# A nanobody against a Flavobacteriaceae PKD domain-containing protein

The target, a PKD domain-containing protein from Flavobacteriaceae: MKTAAKILLLFIVFFVTNSCTEEQIDSITNCWGQSSKVEIQYALDPLNAKKITYSVKYEGSGSLSYIIWTFGDGKTAGESLKVTHTYEAAGTYEVQADVTIVKDGENCTVTEKKTVKIN

The starting nanobody: QVQLQESGGGLVQPGGSLRLSCAASGSIFSLNGMGWYRQDPGKGRELVALIFSNGRTRYAGSVKGRFTISRDNAKNTVYLEMSSLKPEDTAVYYCNAIRIYSPNSITAFWGQGTQVTVSS

The two are predicted to dock like this:
Amino acid sequence: MKTAAKILLLFIVFFVTNSCTEEQIDSITNCWGQSSKVEIQYALDPLNAKKITYSVKYEGSGSLSYIIWTFGDGKTAGESLKVTHTYEAAGTYEVQADVTIVKDGENCTVTEKKTVKIN
Amino acid sequence: QVQLQESGGGLVQPGGSLRLSCAASGSIFSLNGMGWYRQDPGKGRELVALIFSNGRTRYAGSVKGRFTISRDNAKNTVYLEMSSLKPEDTAVYYCNAIRIYSPNSITAFWGQGTQVTVSS
């Protein structure tokens, strides 16, 4: 079982990285370029140290369609470009934004991550 | 989690050369590409060079013939050999890496940047 699964995984990775067409490489490169235009921003609530507002700064030529947020505490939120979240405990969390951008009728989803400390 | 650490930046005269290095560490399984972007103050990041795990490369037109990107897969390190440097190459150079899920879906990781200054 584990040997066969390792062989299959190696074939999948090999095919993805070695069988891409020039068109697929161009699509990946364009989507990669969008990631350089996306930045997670946040603001801590001045009255509640566990409350934080997340947003995305986008400086590209496409349009932000939607964002799926993963807050690092097991909770998520979707369809909001700006979201307020209150953590139940102090700690260090990895927030993740799956940012979907539309340009020229094509979707590109870029996953961005940021580490935040909640006191 | 993936950490990217750049090195090799500095001050150089026009016409000079520099070699940038970027080492990847952490959860680096299945990284599909690494590369360099650069940023002038008050501007967005612009592509410099990319290299995919299969060895394919892409360069910005402004650096073709002067810059070379290469990789050492055993060390998970990418290099940018810069030659014939010009004052307009002055920027903060950011290492970047990606994991590809599809041609339209990626995860991007960024380094902290290293300053390159080309001045007479």
């Amino acid at each position: 079982m584990k040997t066969a699964a390792k062989i299959l995984l190696l074939f999948i990775v090999f095919f993805v990285t070695n069988s891409c067409t020039e068109e697929q490489i161009d699509s990946i490169t364009n989507c990669w370029g969008q990631s350089s235009k996306v930045e997670i921003q946040y603001a801590l609530d001045p009255l509640n140290a566990k409350k934080i507002t997340y947003s995305v700064k986008y400086e590209g030529s496409g349009s932000l369609s939607y964002i799926i947020w993963t807050f690092g505490d097991g909770k998520t939120a979707g369809e909001s470009l700006k979201v307020t979240h209150t953590y139940e405990a102090a700690g260090t969390y990895e927030v993740q934004a799956d940012v979907t951008i539309v340009k020229d009728g094509e979707n590109c989803t870029v996953t961005e991550k940021k580490t935040v400390k909640i006191n | 989690q993936v950490q990217l650490q750049e090195s090799g930046g500095g001050l150089v005269q026009p016409g000079g050369s520099l070699r940038l290095s970027c080492a990847a560490s952490g959860s680096i399984f299945s990284l599909n590409g690494m590369g360099w972007y650069r940023q002038d103050p008050g501007k967005g990041r612009e592509l410099v060079a990319l290299i995919f795990s299969n060895g394919r490369t892409r360069y910005a037109g402004s650096v073709k013939g002067r810059f070379t990107i290469s990789r050492d897969n055993a060390k998970n390190t990418v290099y940018l050999e810069m030659s014939s440097l010009k004052p307009e190459d002055t920027a903060v150079y950011y290492c970047n890496a990606i994991r590809i899920y599809s041609p339209n879906s990626i995860t991007a990781f960024w380094g902290q940047g290293t300053q390159v200054t080309v001045s007479s």

The site has a largely helical part, running from target T17 to K37, and a strand part that includes target N107 to K113. Target W32 lies among binder Y37, L50, F52, N96, I98 and I106. The binder's CDR2 loop meets target I25 and I28 and the acidic E22 and D26, while CDR3 pairs its backbone with target T109 and T111.

All structures and binding effects described here are computed, not measured. Each trial makes one or more replacements in the incumbent, the best design so far, and is compared with it. Replacements always name binder residues.

## CDR2 and CDR3 against the helical face

Trial 1 makes the CDR3 replacement I98->Y, and predicted binding is much weaker. Binder I98 rests against target W32, whereas the tyrosine variant cannot be placed on the target with confidence. A long, rigid ring probably does not fit where a compact aliphatic side chain meets the indole. The starting design remains the incumbent.

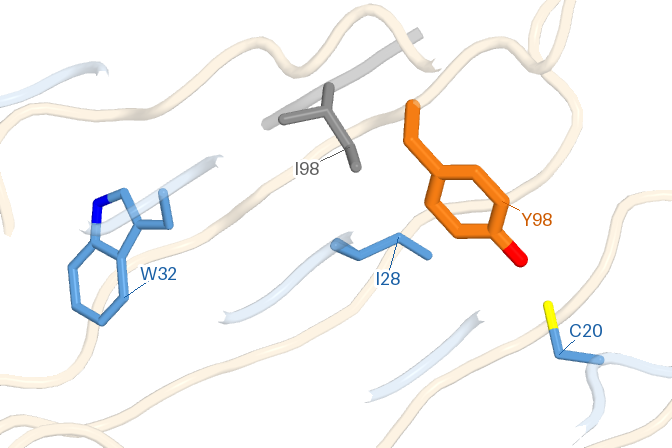
I98->Y beside target C20, I28 and W32, with the old side chain gray, the new one orange and target residues blue. In every panel, a dashed line is a polar contact in that particular model; the text follows the consensus of the predictions, so the two can differ.

Trial 2 pairs N54->G in CDR2 with P103->V in CDR3, and the result is computed to be favorable. Binder N54 lies against target T17 and N18 and hydrogen bonds to the T17 backbone; glycine only grazes them. Valine keeps the proline's contact with target Q24 and adds target I28, while binder N104 loses its hydrogen bond to the backbone of target N107. The added nonpolar contact may outweigh the lost bonds, but neither replacement is tested alone. Both are carried forward.

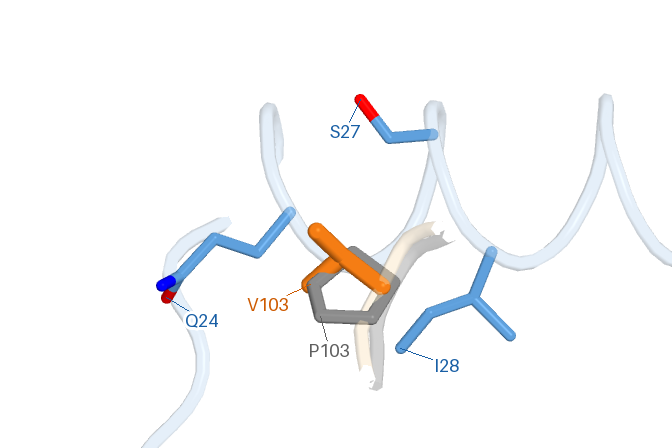
P103->V with target Q24, S27 and I28.

Trial 3 combines F52->N in CDR2 with I98->W and I106->Y in CDR3. It is far inferior by the score and is dropped. All three original side chains touch target W32, with binder F52 also covering target I25 and I28, and binder I106 reaching target C31. The variant has no reliable binding geometry. Removing a hydrophobic ring and enlarging two aliphatic residues could each disturb this cluster.

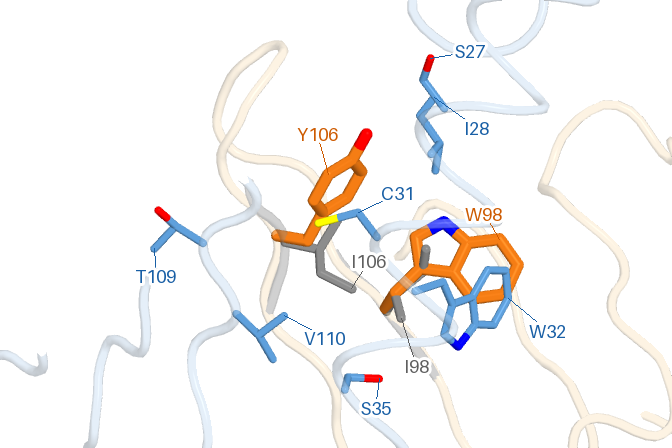
I106->Y and I98->W laid onto the earlier design's pose, near target I28, C31, W32 and V110.

## CDR3 between helix and strand

Trial 4 tries V103->P with I106->F, and predicted binding falls far below the incumbent's. Binder V103 contacts target Q24 and I28, and binder I106 sits against target C31 and W32, but the variant's contacts cannot be trusted. Since the starting design accommodates proline at 103, suspicion falls mainly on the bulk of the phenylalanine.

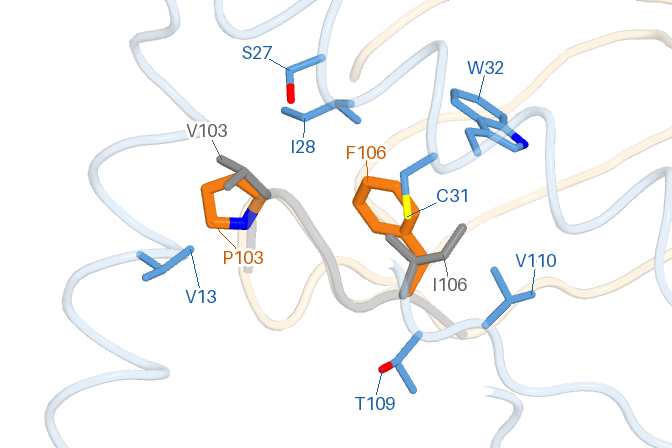
I106->F and V103->P, with target I28, C31, W32 and T109 among the residues drawn.

In trial 5, I106->P alone is computed to be strongly unfavorable. Binder I106 does two jobs: its side chain meets target C31 and W32, and its backbone hydrogen bonds with target T109 and T111. With proline, no convincing complex forms in the model. Proline changes the side chain's shape, lacks an amide hydrogen and restricts the backbone, so it plausibly spoils both jobs.

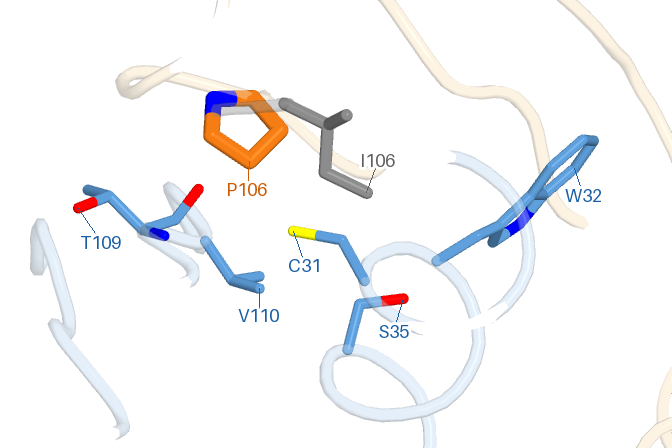
I106->P overlaid on the earlier design's pose, with target C31, W32, S35, T109 and V110.

## CDR1 and neighboring loop positions

Trial 6 brings together F29->Y and G33->V in CDR1 and V103->I in CDR3. Predicted binding is much weaker, so the incumbent stays. Binder F29 has no stable target contact, binder G33 just brushes target W32, and binder V103 lies on target Q24 and I28. The variant's placement is uncertain. Valine may crowd the space that glycine leaves beside the tryptophan, although the other replacements could contribute.

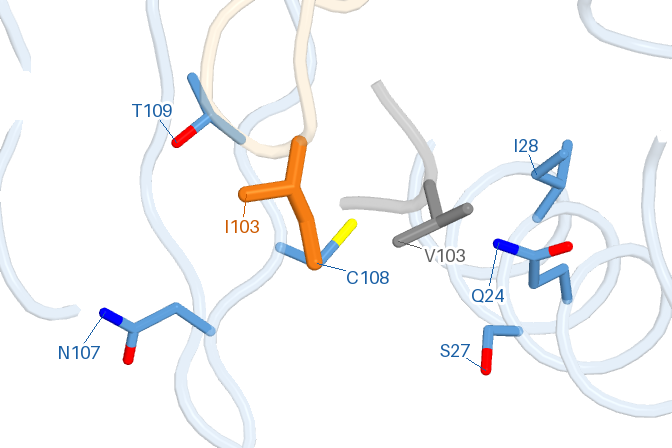
V103->I laid onto the earlier design's pose, near target Q24, S27, I28 and N107 to T109.

Trial 7, I28->V in the binder's CDR1, leaves predicted binding about the same. Neither side chain makes a lasting contact with the target, so trimming one carbon presumably matters little. The replacement is not kept.

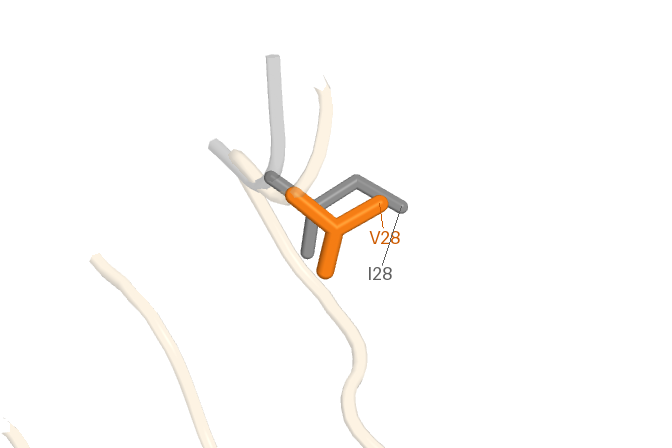
Binder I28->V, with no target residue close enough to draw.

## CDR2 and its surroundings

Trial 8 joins F29->W and S30->I in CDR1 to R56->I in CDR2, and is about level with the incumbent by the score. Binder position 29 stays off the target, and position 30 loses a faint touch on target V13. Binder R56 forms a salt bridge with target E22, hydrogen bonds to the backbone of target T17 and C20, and leans on target I25. Isoleucine retains only that last contact, while binder I106 gains one with target V110. The arginine's polar bonds are therefore either dispensable or offset by the other changes. Nothing is carried forward.

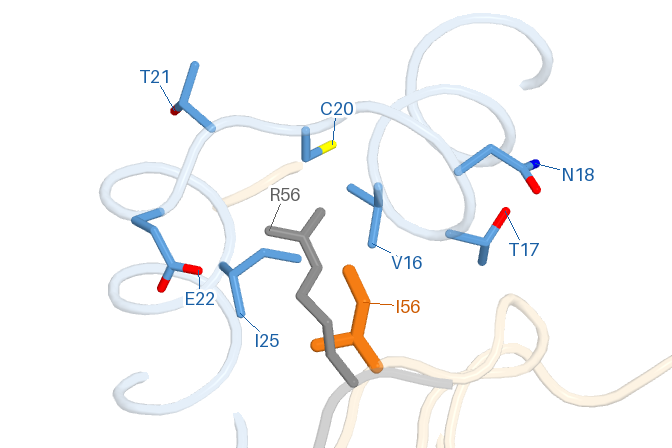
R56->I among target residues including T17, C20, E22 and I25.

Trial 9 tests G33->S with F52->L, a pair computed to be highly unfavorable. In the incumbent, binder G33 borders target W32, and binder F52 spans target I25, I28 and W32. The variant finds no dependable orientation. Leucine may cover too little of this hydrophobic patch, or even serine may be too large at 33; the trial cannot separate the two.

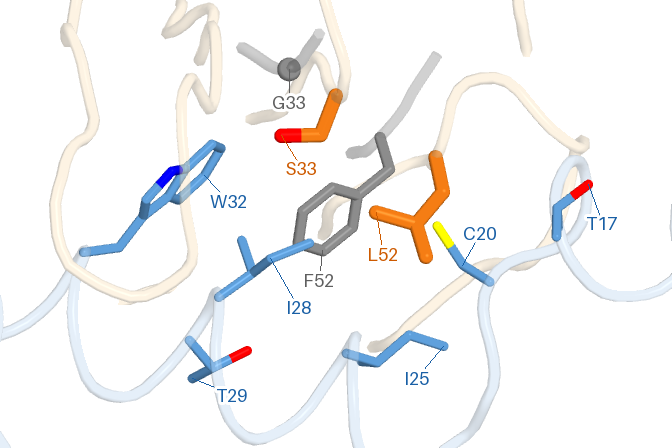
F52->L and G33->S facing target I25, I28, T29 and W32.

Trial 10 makes two CDR2 replacements, L50->F and S53->R, and is far inferior by the score. Binder L50 sits against target W32, and binder S53 scarcely reaches target T17. The new complex is too uncertain to read. Crowding at the tryptophan is again a reasonable guess, but the long, charged arginine may share the blame.

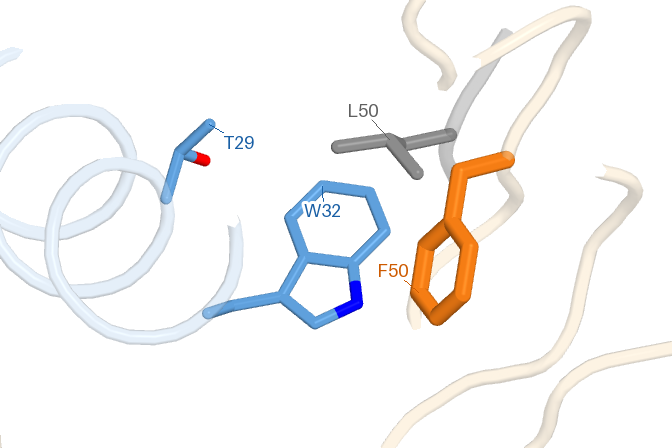
L50->F next to target T29 and W32.

With R56->G and R58->K in trial 11, predicted binding is weaker, and the incumbent is retained. Glycine keeps none of the steady contacts of binder R56. Lysine lies against target T29 and lacks the salt bridges that binder R58 makes with target E22 and D26, so keeping a charge does not guarantee keeping its partners. Trial 8 tolerates the loss of R56, which suggests that the cost here comes from changing both arginines, from R58 itself, or from uncovering target I25.

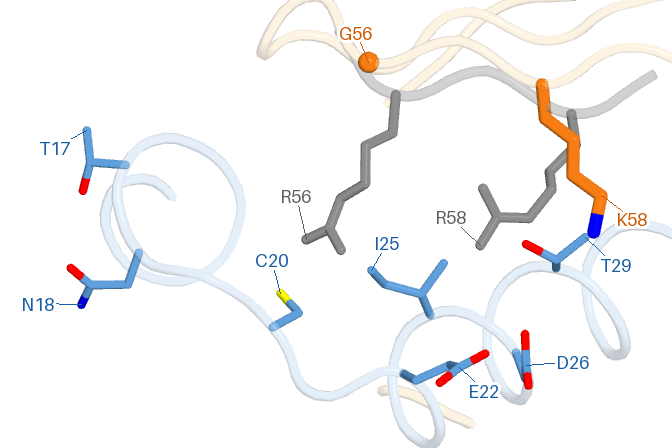
R56->G and R58->K with target C20, E22, I25, D26 and T29.

## Around target W32

Trial 12 combines G33->I in CDR1 with I51->L in CDR2 and is computed to be very unfavorable. Both original residues make only marginal contact with target W32, and the variant has no well-defined position on the target. Valine, serine and isoleucine at binder position 33 have now all accompanied large losses. That pattern suggests a need for glycine, though each comes with other replacements.

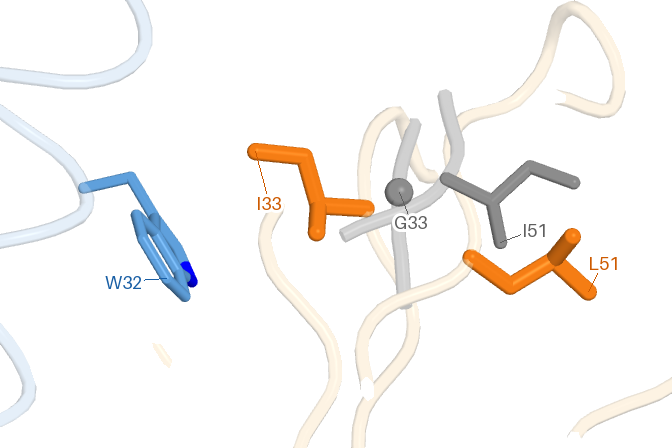
G33->I and I51->L beside target W32.

Trial 13 introduces S30->A in CDR1 and I106->R in CDR3, and predicted binding is far weaker. Binder S30 only skims target V13, whereas binder I106 links target C31 and W32 to the strand. No credible arrangement emerges for the variant. Position 30 changes without evident harm in trial 8, so the likelier cause is a long, charged side chain in a nonpolar space.

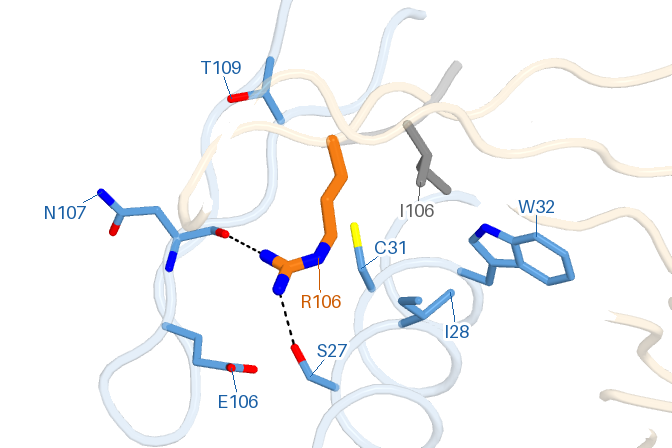
I106->R near target I28, C31, W32, E106 and T109.

## The rim of the interface

Trial 14 reverses a CDR3 charge with R99->E. Predicted binding is stronger, and the variant becomes the incumbent. Neither arginine nor glutamate contacts the target steadily. Binder I106 picks up target V110, but that also happens in trial 8 without a net benefit. The contacts do not explain the gain; longer-range electrostatics or a shift in the loop's preferred shape might.

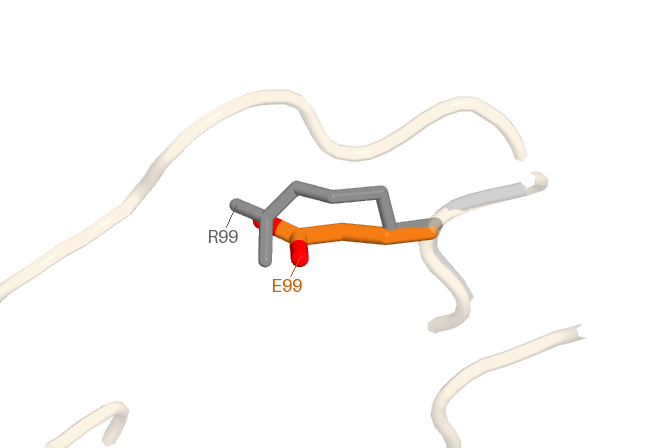
R99->E, with no target residue near enough to appear.

Trial 15 changes each loop, with L31->I in CDR1, I51->T in CDR2 and Y101->R in CDR3. It is superior by the score, and all three replacements are kept. Binder position 31 still has no stable contact, and position 51 still just grazes target W32. Binder R101 lightly touches target T111, where tyrosine has no steady partner, and binder I106 lets go of target V110. These small shifts offer no clear explanation, and no single replacement can take the credit.

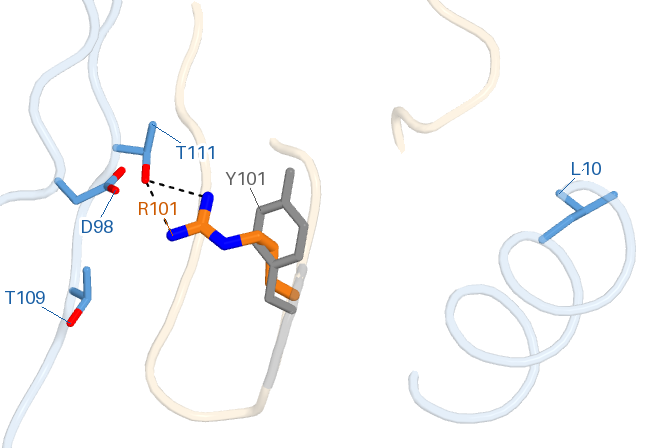
Y101->R with target L10, D98, T109 and T111.

## The CDR3 base and the strand pairing

Trial 16 applies F29->W in CDR1 with N96->W and I106->L in CDR3, and the set is computed to be strongly unfavorable. Binder N96 both touches and hydrogen bonds to target W32, which binder I106 also contacts. The variant cannot be positioned reliably and is discarded. Tryptophan at 96 removes the small amide and adds much bulk, while leucine at 106 moves the side chain's branch point. Either could upset the fit; F29->W, tolerated in trial 8, is less suspect.

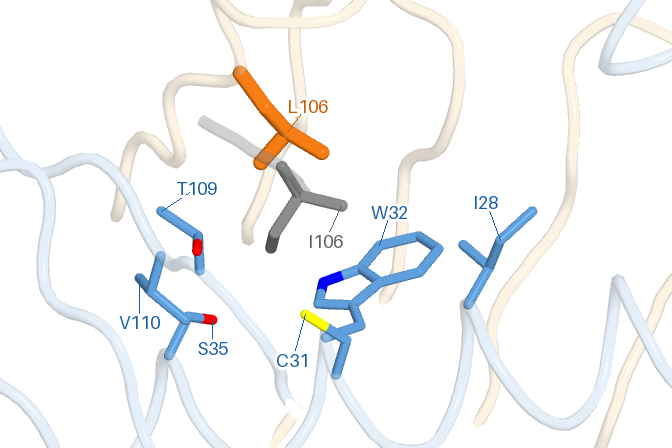
I106->L superimposed on the earlier design's pose, with target I28, C31, W32 and V110.

Trial 17 makes the CDR3 replacement N104->T, and predicted binding is essentially unchanged. Both residues form a backbone-to-backbone hydrogen bond with target T109, which probably explains why the side chain can be exchanged. Binder S53 gains a hydrogen bond to target T17 without apparent benefit. The incumbent stands.

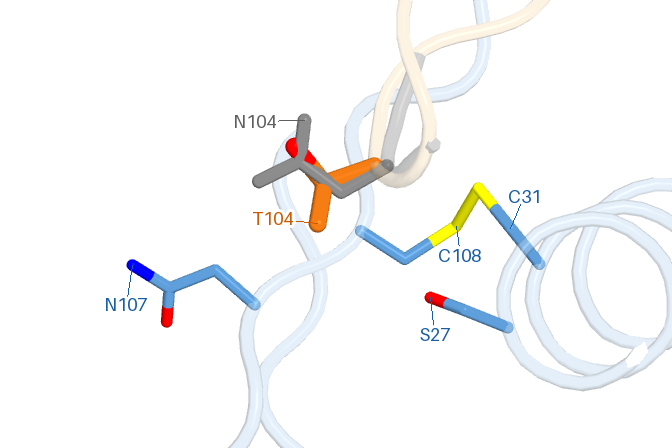
N104->T near target S27, C31, N107 and C108.

## The whole interface

The best design is the incumbent from trial 15: QVQLQESGGGLVQPGGSLRLSCAASGSIFSINGMGWYRQDPGKGRELVALTFSGGRTRYAGSVKGRFTISRDNAKNTVYLEMSSLKPEDTAVYYCNAIEIRSVNSITAFWGQGTQVTVSS

It carries L31->I, I51->T, N54->G, R99->E, Y101->R and P103->V. Its predicted binding is much stronger than the starting design's, and its interface is modelled with confidence. The original cluster around target W32 is intact, and binder Q1 in the framework hydrogen bonds to target E94 and T115.

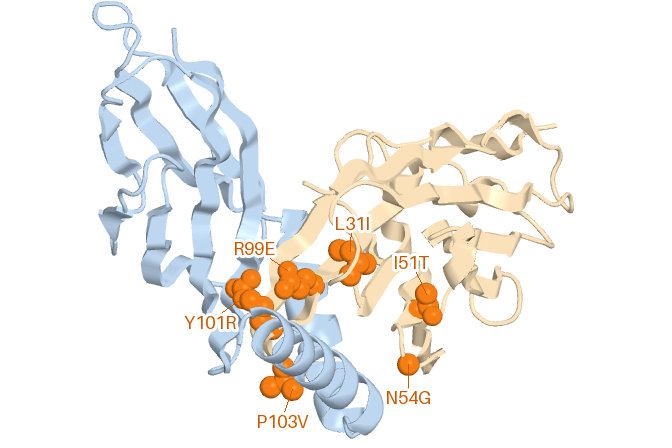
The final complex, with the target pale blue, the binder pale orange and side chains that differ from the start as orange spheres.

The predictions favor a close-fitting enclosure for target W32: aliphatic side chains at binder L50, I98 and I106, an aromatic ring at F52, a small hydrogen-bonding amide at N96, and probably glycine at 33. Of these, only 98 and 106 are tested singly. Binder framework residues Y37, R45 and W110 extend the interface to target S36, though no trial varies them.

Along the strand, the favored designs pair the backbone of binder N104, I106 and A108 with target T109 and T111, and position 104 accepts asparagine or threonine. Along the helical face, they set nonpolar binder I100 and V103 against target I28 and keep binder R58 opposite target E22 and D26. Binder position 56 can apparently be arginine or isoleucine, both of which cover target I25.

The predictions argue against added bulk or charge around target W32, proline at binder 106, and replacing both CDR2 arginines together. The computed gains come from the edges of the interface, with the central cluster left as it is.